Scientist: The target is a DUF2808 domain-containing protein from Cyanobacteriota: MKKLIYTVTFTLFLASSVTTAWAKNPNDAKFSHLGNSAAVPNIARIPDATHKFDVHVQGKALSELAIDLPEGISINKGIEVQNKLGQKIPTTVSINNKKATVAFSEPIVPGTTISIRMKVVNTPDYKETWHYPVSVKKVGMKEAIPLGLARIQTYGG

The starting design is an 80-residue minibinder: QEEEEEEEEKEVYEMIKFYLSSYQRLVNRLQEAKASGSDDEEIEELEEQIEEIEYNLKQRLSEEKFEEYAPKFKYYLKNQ

Predicted starting complex, target first:
């Protein structure tokens, strides 16, 4: 069942839209998308790193953002969200071993760039490319949709 | 160099898996909504979210890259 469903979905996706061209410039995006990402510091054995990524909000306003946490990642001082001016955006954050959820106190309107900052992140002491699946909920919608994988590189030291 | 290629392949598989699992979930929700007689607004919202996933994946993954990994992804799904 599961294999057949994924196969049908994959085939339908390939045949679905002829109006959207491949390989378009991401910055012309009609919808919200991920921006720059980094670990600061990016040497894994140095504790208390911030893992951060930008979200460019487009289309509809966002009410919530969720981050799937890969194995080996711990976030020890929560998540802070900032605007382009470095001002904190009010949020309610819930974190468990596998997922972090950020609920915005006020919807993030289109045209806004925010920085999602996972505070005091500890990783194993080796080189790794960490992939954080990120999804969002739009105001008034029940289902979350993917934005992509935030790619954060750390180095052993 | 082999390590970099392995990490790139993992990233593409994880990205496709992430998008397609969300796509599958929304398609299931849409089918349920149509079967239960949900109002037109809910159906249209689900259709818009499905279109967004299609658009976003196409914007993030070049056609060349997608075609390169499509057989491997189909193999992965077959062996789940």
């Amino acid at each position: 069942m599961k294999k057949l469903i994924y196969t049908v979905t994959f085939t339908l996706f390939l045949a679905s839209s002829v109006t959207t061209a491949w390989a378009k410039n991401p910055n012309d995006a009609k919808f919200s998308h991920l921006g720059n990402s980094a670990a600061v510091p990016n040497i894994a054995r140095i504790p208390d790193a911030t893992h951060k990524f930008d979200v460019h909000v487009q289309g509809k306003a966002l009410s919530e953002l969720a981050i799937d946490l890969p194995e080996g990642i711990s976030i020890n001082k929560g998540i802070e969200v900032q605007n382009k001016l470095g001002q904190k955006i009010p949020t309610t954050v819930s974190i468990n071993n596998k997922k972090a959820t950020v609920a915005f106190s006020e919807p993030i309107v289109p045209g806004t760039t925010i920085s999602i900052r996972m505070k005091v992140v500890n990783t194993p002491d080796y080189k790794e490319t960490w992939h954080y699946p990120v999804s969002v909920k739009k105001v008034g919608m029940k289902e979350a949709i993917p934005l992509g994988l935030a790619r954060i590189q750390t180095y052993g030291g | 160099q082999e390590e970099e290629e392995e990490e790139e392949e993992k990233e593409v598989y994880e990205m496709i898996k992430f998008y397609l699992s969300s796509y599958q979930r929304l398609v299931n929700r849409l089918q349920e909504a149509k079967a239960s007689g949900s109002d037109d607004e809910e159906i249209e919202e689900l259709e818009e979210q499905i279109e967004e996933i299609e658009y976003n994946l196409k914007q993030r993954l070049s056609e060349e890259k997608f075609e390169e990994y499509a057989p491997k992804f189909k193999y992965y799904l077959k062996n789940q």

How does it sit?

Colleague: The structures and binding effects are all computed, not measured, and could be mistaken. The binder has three helices. The first lies across the target's strands around Pro133 and Pro146, and the second meets the target's Phe31, Lys138 and Ile145. All three touch the target's N-terminal helical region, which runs through Phe10, Phe13 and Trp22.

Scientist: The first round is E54N+F66G. Binder Glu54 touches target Phe13 and hydrogen-bonds to Ser16, while binder Phe66 rests on target Phe13, Leu14 and Trp22. Positive, negative or null for affinity?

Colleague: Null, most likely. Asn54 keeps target Phe13 without the hydrogen bond, and Gly66 has no lasting contact. Losing a whole ring at no apparent cost suggests this patch contributes little.

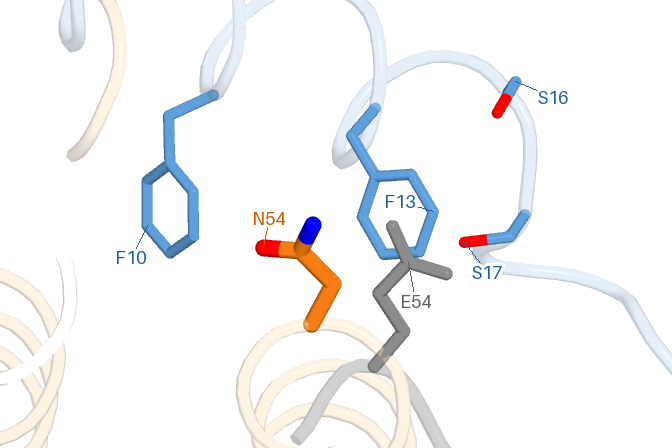
E54N near target Phe10, Phe13, Ser16 and Ser17, with the old side chain gray, the new one orange and the target's residues blue. In every panel, a dashed line is a polar contact in that particular model; only those that persist from model to model count as bonds in the text.

Scientist: Next is Q24I+Q59G. Binder Gln24 touches target Ile5, Tyr6 and Thr9, hydrogen-bonding to the last, and binder Gln59 meets target Lys24. How does binding change?

Colleague: Predicted binding stays about as it is. The pose shifts, and neither new residue holds a contact, so those glutamine contacts seem dispensable.

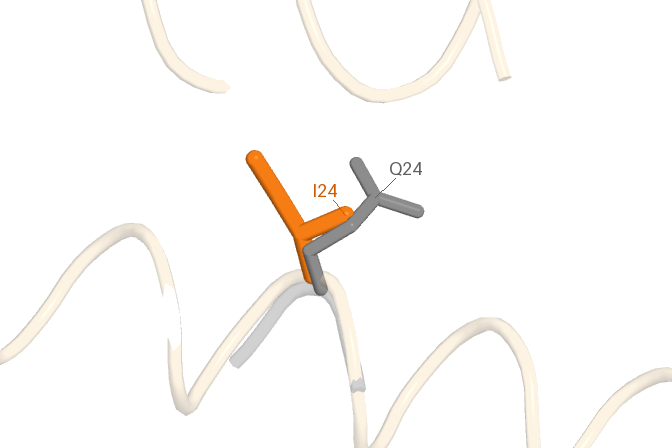
Q24I, with the old binder overlaid on the new pose and no target residue near enough to draw.

Scientist: K58H replaces a binder lysine lying against target Trp22. Tighter or looser than the parent sequence?

Colleague: Neither, by prediction. His58 only grazes target Leu14 and Ser16, the pose moves, and binder Tyr23 leaves target Thr9 and Phe13. This side of the interface appears to tolerate some rearrangement.

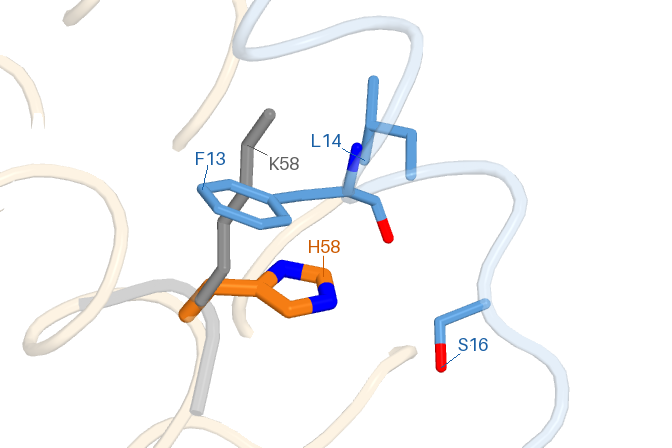
K58H near target Phe13, Leu14 and Ser16, with the old binder overlaid on the new pose.

Scientist: How would you rate M15R+K78L? Binder Met15 sits on target Leu149, and binder Lys78 just brushes target Lys3.

Colleague: Probably negative. Arg15 hardly reaches target Leu149, and Leu78 makes no stable contact. A charged group may be a poor cover for leucine, particularly near the target's positive Arg151, though either substitution could be responsible.

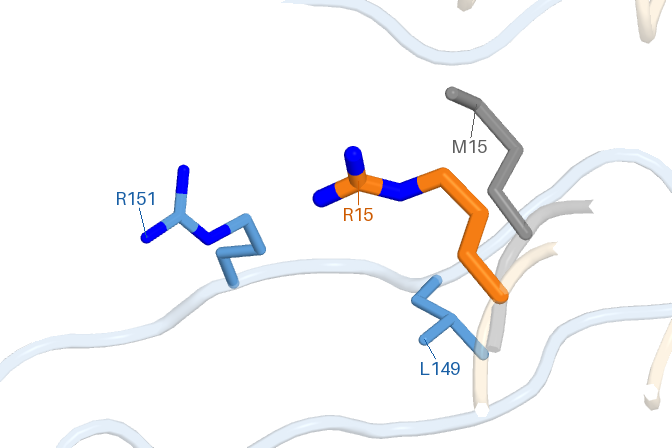
M15R beside target Leu149 and Arg151.

Scientist: What does F18E+R25K do? Binder Phe18 nestles among target Pro133, Val134, Pro146, Gly148 and Leu149, and binder Arg25 forms a salt bridge with target Glu143.

Colleague: It severely erodes predicted binding, and no reliable pose emerges to read contacts from. Lysine keeps the positive charge, so I suspect the glutamate: burying a carboxylate in a nonpolar patch means stripping its water with little in return.

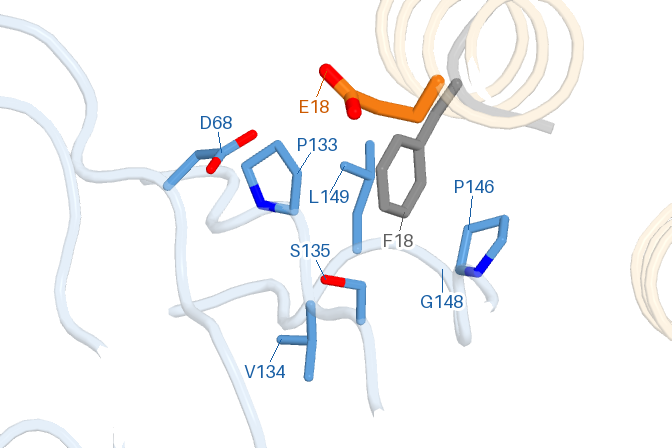
F18E amid target Pro133, Val134, Pro146, Gly148 and Leu149.

Scientist: In E52Q+F73L, binder Glu52 starts against target Phe31 and Ile145, salt-bridged to Lys138, and binder Phe73 touches target Phe10. Does the variant hold more tightly or more loosely?

Colleague: It is expected to bind about as well. Gln52 retains the packing and hydrogen-bonds to target Lys138 and the Ser32 backbone, while Leu73 falls out of contact. Neutral hydrogen bonds can apparently stand in for that salt bridge.

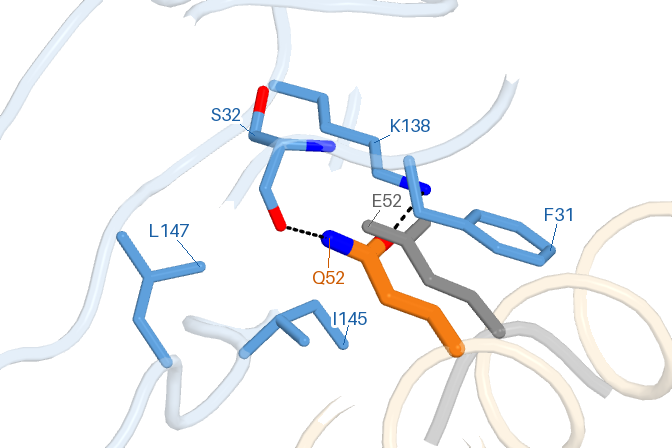
E52Q with target Phe31, Ser32, Lys138, Ile145 and Leu147.

Scientist: E48D+E52S changes that same Glu52 along with binder Glu48, which pairs with target Lys60. What is your rating?

Colleague: Positive, most likely, and this becomes the parent sequence. Asp48 takes over the salt bridge to target Lys138, and Ser52 stays on target Phe31. Binder Glu51 also reaches that ring, and binder Tyr19 gains packing on target Leu147. Shorter side chains may let the second helix settle better, but I can't divide the credit.

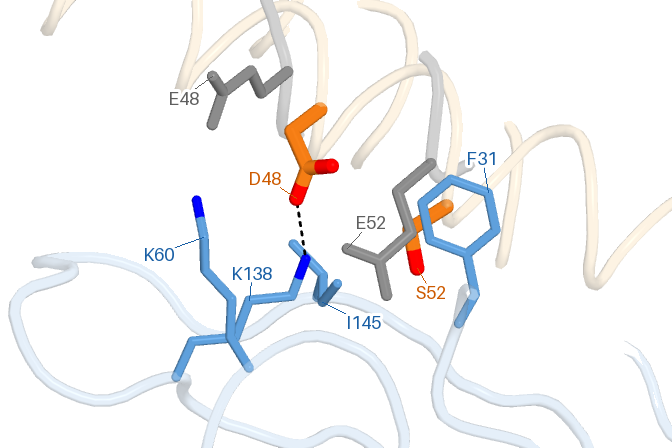
E48D+E52S with target Phe31, Lys60, Lys138 and Ile145.

Scientist: Now E54K+K58A, where binder Glu54 touches target Phe13 and binder Lys58 touches target Trp22. What happens to binding?

Colleague: It weakens in the prediction. Lys54 adds packing and a backbone hydrogen bond at target Ser16, and Ala58 meets target Ala21 and Trp22. However, the salt bridges from binder Asp48 to target Lys138 and binder Glu51 to target Lys30 disappear, which may outweigh those gains.

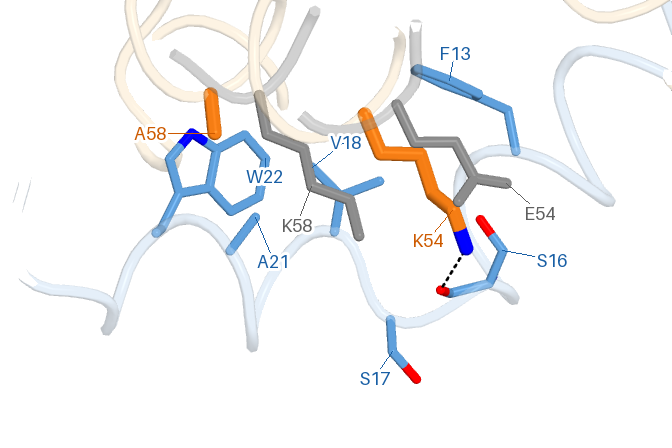
E54K+K58A with target Phe13, Ser16, Ala21 and Trp22.

Scientist: F18L+E63Y alters the binder ring in the target's Pro133 patch, plus binder Glu63, which leans on target Trp22. Tighter or looser?

Colleague: Looser, as modelled. Tyr63 stays on target Trp22. Leu18 keeps target Pro133, Pro146 and Gly148 but misses Val134 and Leu149, so being hydrophobic may not suffice without the breadth of a ring.

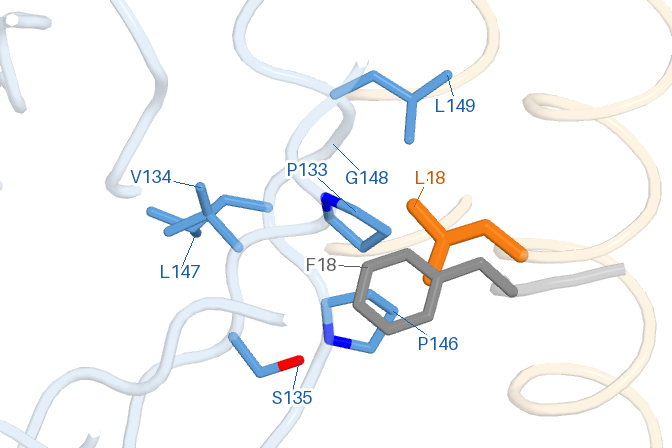
F18L among target Pro133, Val134, Pro146, Gly148 and Leu149.

Scientist: Rate V27I+K58R. Binder Val27 has no regular target contact, and Lys58 still lies on target Trp22.

Colleague: Likely negative. Neither new residue engages the target, the pose shifts, and binder Glu63 and Phe66 also come off target Trp22. Earlier shifts were tolerated, so the contacts don't fully explain this one.

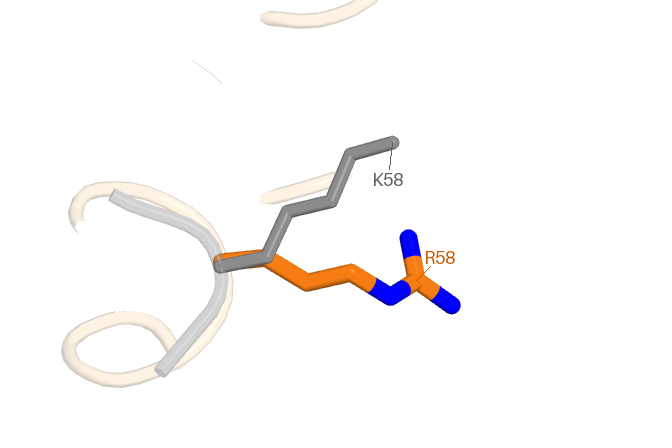
K58R, with the old binder overlaid on the new pose and no target residue within drawing range.

Scientist: What is the effect of E14M+Q59L? In the current parent sequence, binder Glu14 only skims target Leu149, and binder Gln59 rests on target Pro26.

Colleague: It boosts predicted binding, and both substitutions carry forward. Met14 lies against target His131, and Leu59 against target His33. Histidine rings offer flat faces for nonpolar side chains, which plausibly helps at both sites.

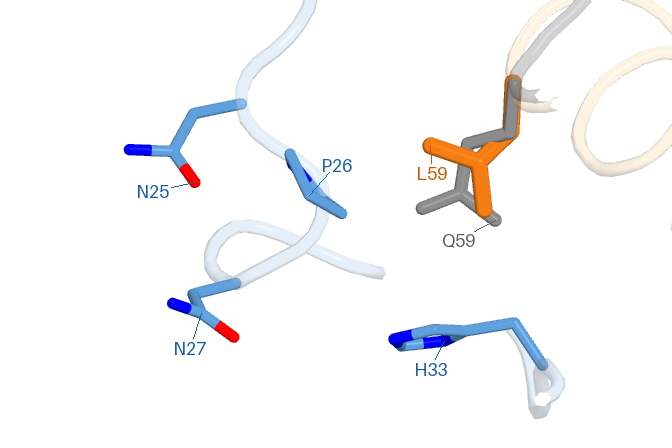
Q59L near target Asn25, Pro26, Asn27 and His33.

Scientist: M14T+L26A replaces that binder methionine on target His131, and binder Leu26, which is at the edge of contact with target Glu143 and Ile145. How does it compare?

Colleague: It is predicted to bind more loosely. Thr14 touches target Leu149 instead of His131, and Ala26 makes no lasting contact. Both may be too short to cover the surface opposite them.

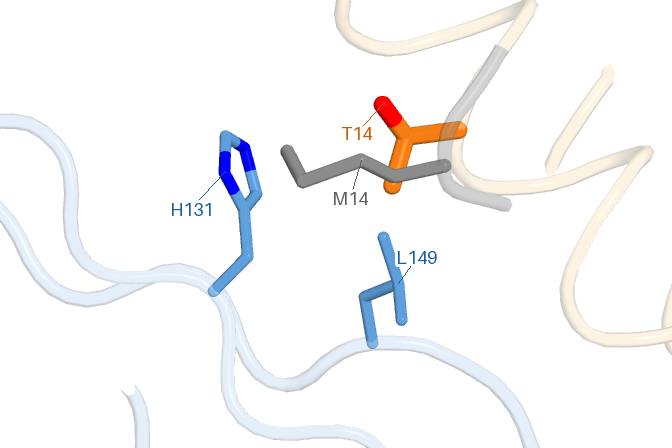
M14T with target His131 and Leu149.

Scientist: Then E11K+R25Y. Binder Glu11 touches target His131 and pairs with Arg151, while binder Arg25 pairs with target Glu143. Positive, negative or null?

Colleague: Negative, in all likelihood. Lys11 turns to target Thr129, and Tyr25 offers target Glu143 only a hydrogen bond. The pose shifts, taking binder Phe18 off target Val134 and Pro146. Those charge pairs may help hold the first helix in register.

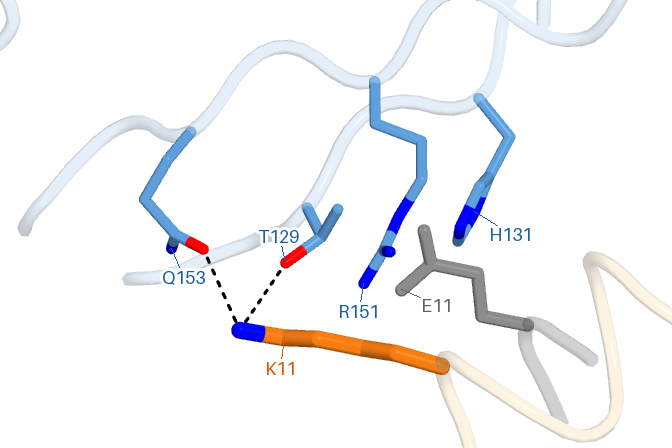
E11K with target Thr129, His131, Arg151 and Gln153.

Scientist: What does L26F do alone, given that binder Leu26 scarcely reaches target Glu143 and Ile145?

Colleague: It strengthens computed binding and joins the parent sequence. Phe26 packs against both target residues, and binder Gln49 gains a hydrogen bond to target Lys138. The ring seems to fill a gap that leucine leaves open, and this time a single substitution accounts for the gain.

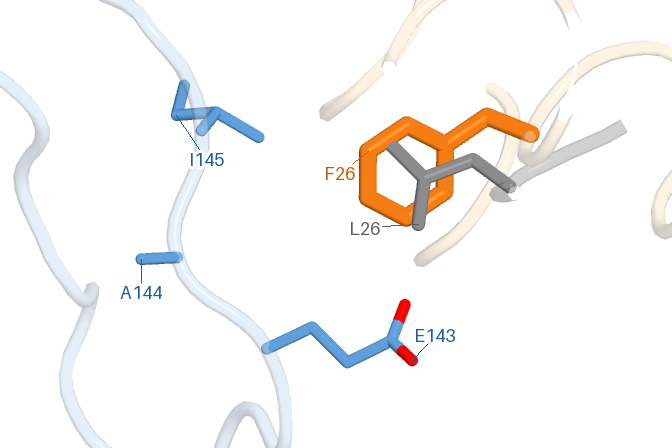
L26F beside target Glu143, Ala144 and Ile145.

Scientist: F18H+E51G changes binder Phe18 in its nonpolar patch and binder Glu51 on target Phe31. Is the hold tighter or looser?

Colleague: Looser, the prediction says. His18 retains the phenylalanine's contacts and even hydrogen-bonds to the backbone of target Val134 and Gly148. Gly51 nearly loses target Phe31, and binder Ser52 loses its hydrogen bond to target Lys138. Burying a polar ring could be costly, as could putting flexible glycine in a helix.

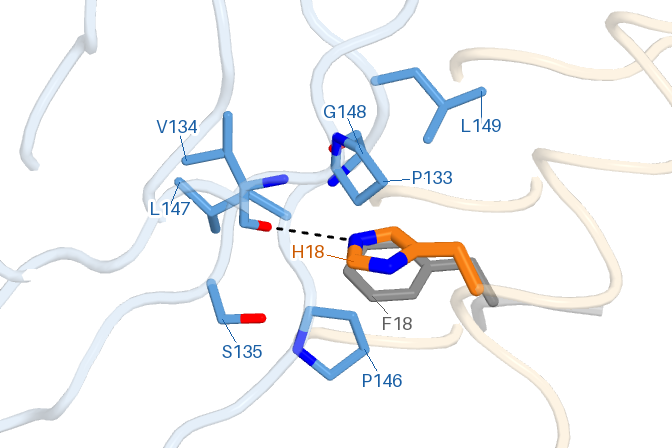
F18H surrounded by target Pro133, Val134, Pro146, Gly148 and Leu149.

Scientist: How do you rate L59G, which removes the binder side chain on target His33?

Colleague: Negative, most likely. Gly59 only brushes target Trp22, the pose moves, and binder Leu61 and Glu63 let go of that tryptophan. Glycine was tolerated in place of glutamine earlier, so the cost probably reflects packing that leucine specifically supplies.

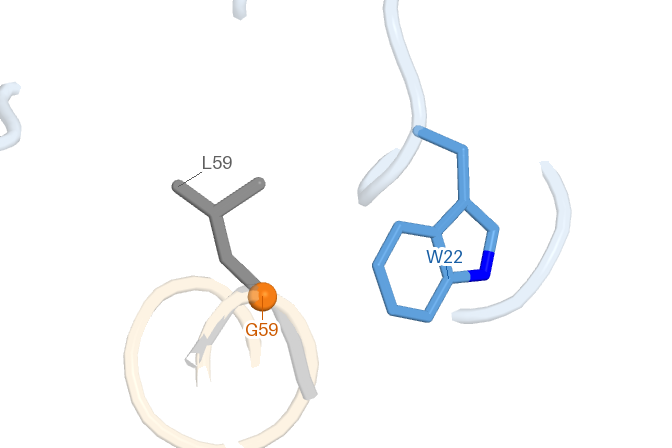
L59G near target Trp22, with the old binder overlaid on the new pose.

Scientist: Consider S22Y+I53L. Binder Ser22 sits on target Pro146, and binder Ile53 on target Ile145 and Pro146. How does binding respond?

Colleague: Predicted binding drops sharply. Both new residues touch target Pro146, but Leu53 misses Ile145, and the shifted pose pulls binder Tyr19 off target Pro146 and Leu147. Tyrosine may be too bulky for this close approach, though the reshaped side chain at 53 could contribute.

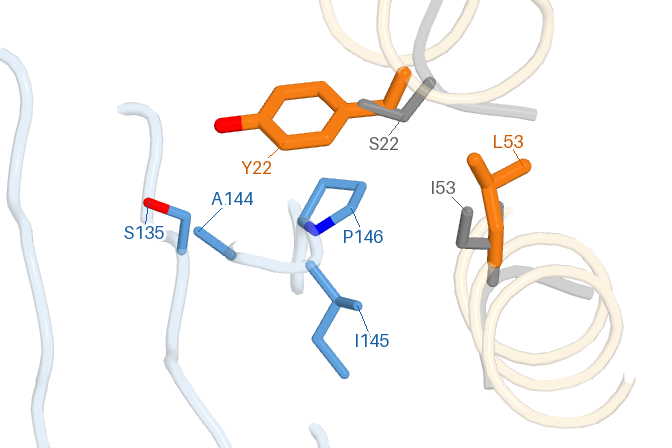
S22Y+I53L with target Ser135, Ala144, Ile145 and Pro146.

Scientist: With E45Q+R60A, binder Glu45 starts on target Met141, and binder Arg60 touches target Leu34 and hydrogen-bonds to its backbone. Tighter or looser?

Colleague: Neither; modelled binding is about the same, so the parent sequence stays. Gln45 keeps target Met141, while Ala60 loses contact. Neither the charge at 45 nor the arginine's bond looks essential.

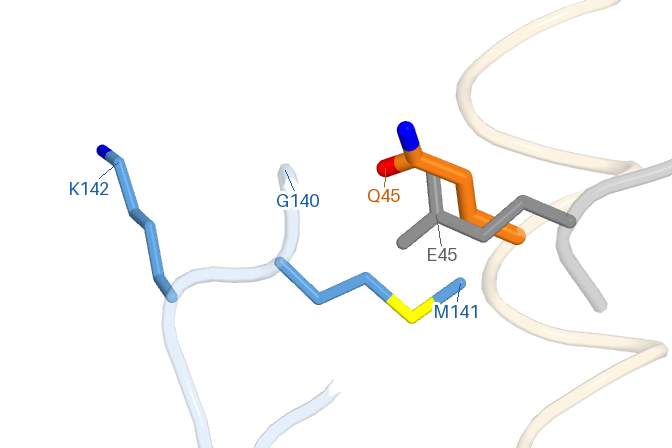
E45Q with target Gly140, Met141 and Lys142.

Scientist: Rate S52I+Q80Y. Binder Ser52 touches target Phe31 and hydrogen-bonds to Lys138, while the binder's terminal Gln80 has no settled contact.

Colleague: Strongly negative, by prediction, with a different pose. Ile52 still touches target Phe31 but cannot hydrogen-bond to Lys138, and Tyr80 stays unengaged. Glutamate, glutamine and serine could all partner that lysine, so a branched, nonpolar side chain at 52 is the likelier cause.

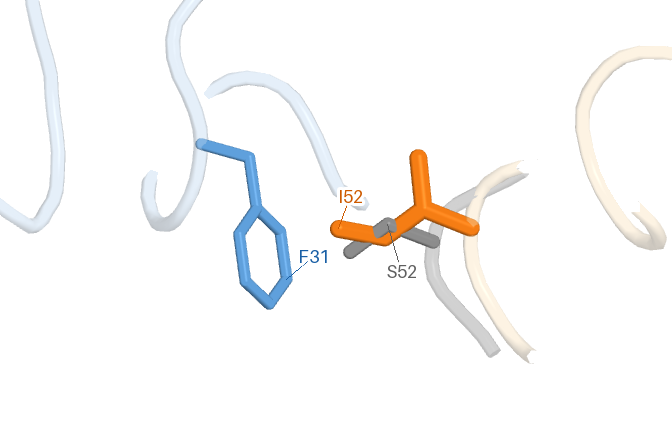
S52I beside target Phe31, with the old binder overlaid on the new pose.

Scientist: Which design comes out best overall?

Colleague: The one carrying E14M+L26F+E48D+E52S+Q59L. It is predicted to bind far better than the start, with a confidently modelled interface. Its sequence is: QEEEEEEEEKEVYMMIKFYLSSYQRFVNRLQEAKASGSDDEEIEELEDQIESIEYNLKLRLSEEKFEEYAPKFKYYLKNQ

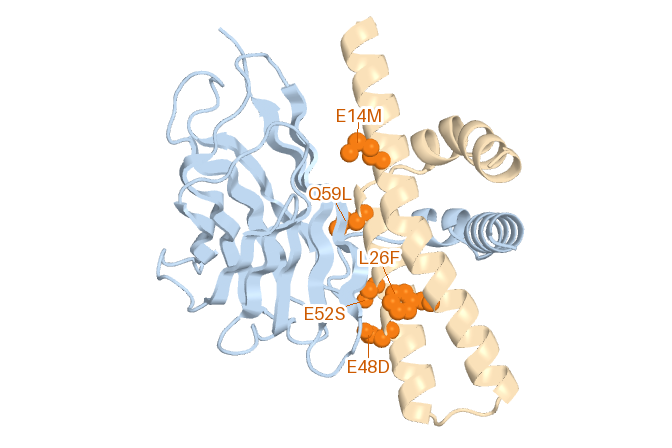
The final complex, with the target pale blue, the binder pale orange and the side chains that differ from the start as orange spheres.

Scientist: So what does this target want from a binder?

Colleague: The predictions favor nonpolar cover over its strands. That means binder Phe18 in the patch formed by target Pro133, Pro146 and Leu149, with binder Tyr19, a small residue at 22 and Ile53 gathered around that Pro146. They also favor long or broad hydrophobic side chains nearby: Met14 on target His131, Phe26 on target Ile145 and Leu59 on target His33.

Around these, they favor matched polar partners: binder Glu11 for target Arg151, binder Arg25 for target Glu143, and the short Asp48 and Ser52 for target Lys138. Several contacts with the target's N-terminal helical region look more negotiable.

They disfavor charged, polar or smaller replacements at binder position 18, charge at 15, bulk at 22, a branched hydrophobe at 52, trimming 14, 26 or 59, and breaking the first helix's charge pairs. Most of that is inferred from paired substitutions; only the preferences for phenylalanine over leucine at 26 and leucine over glycine at 59 rest on single changes.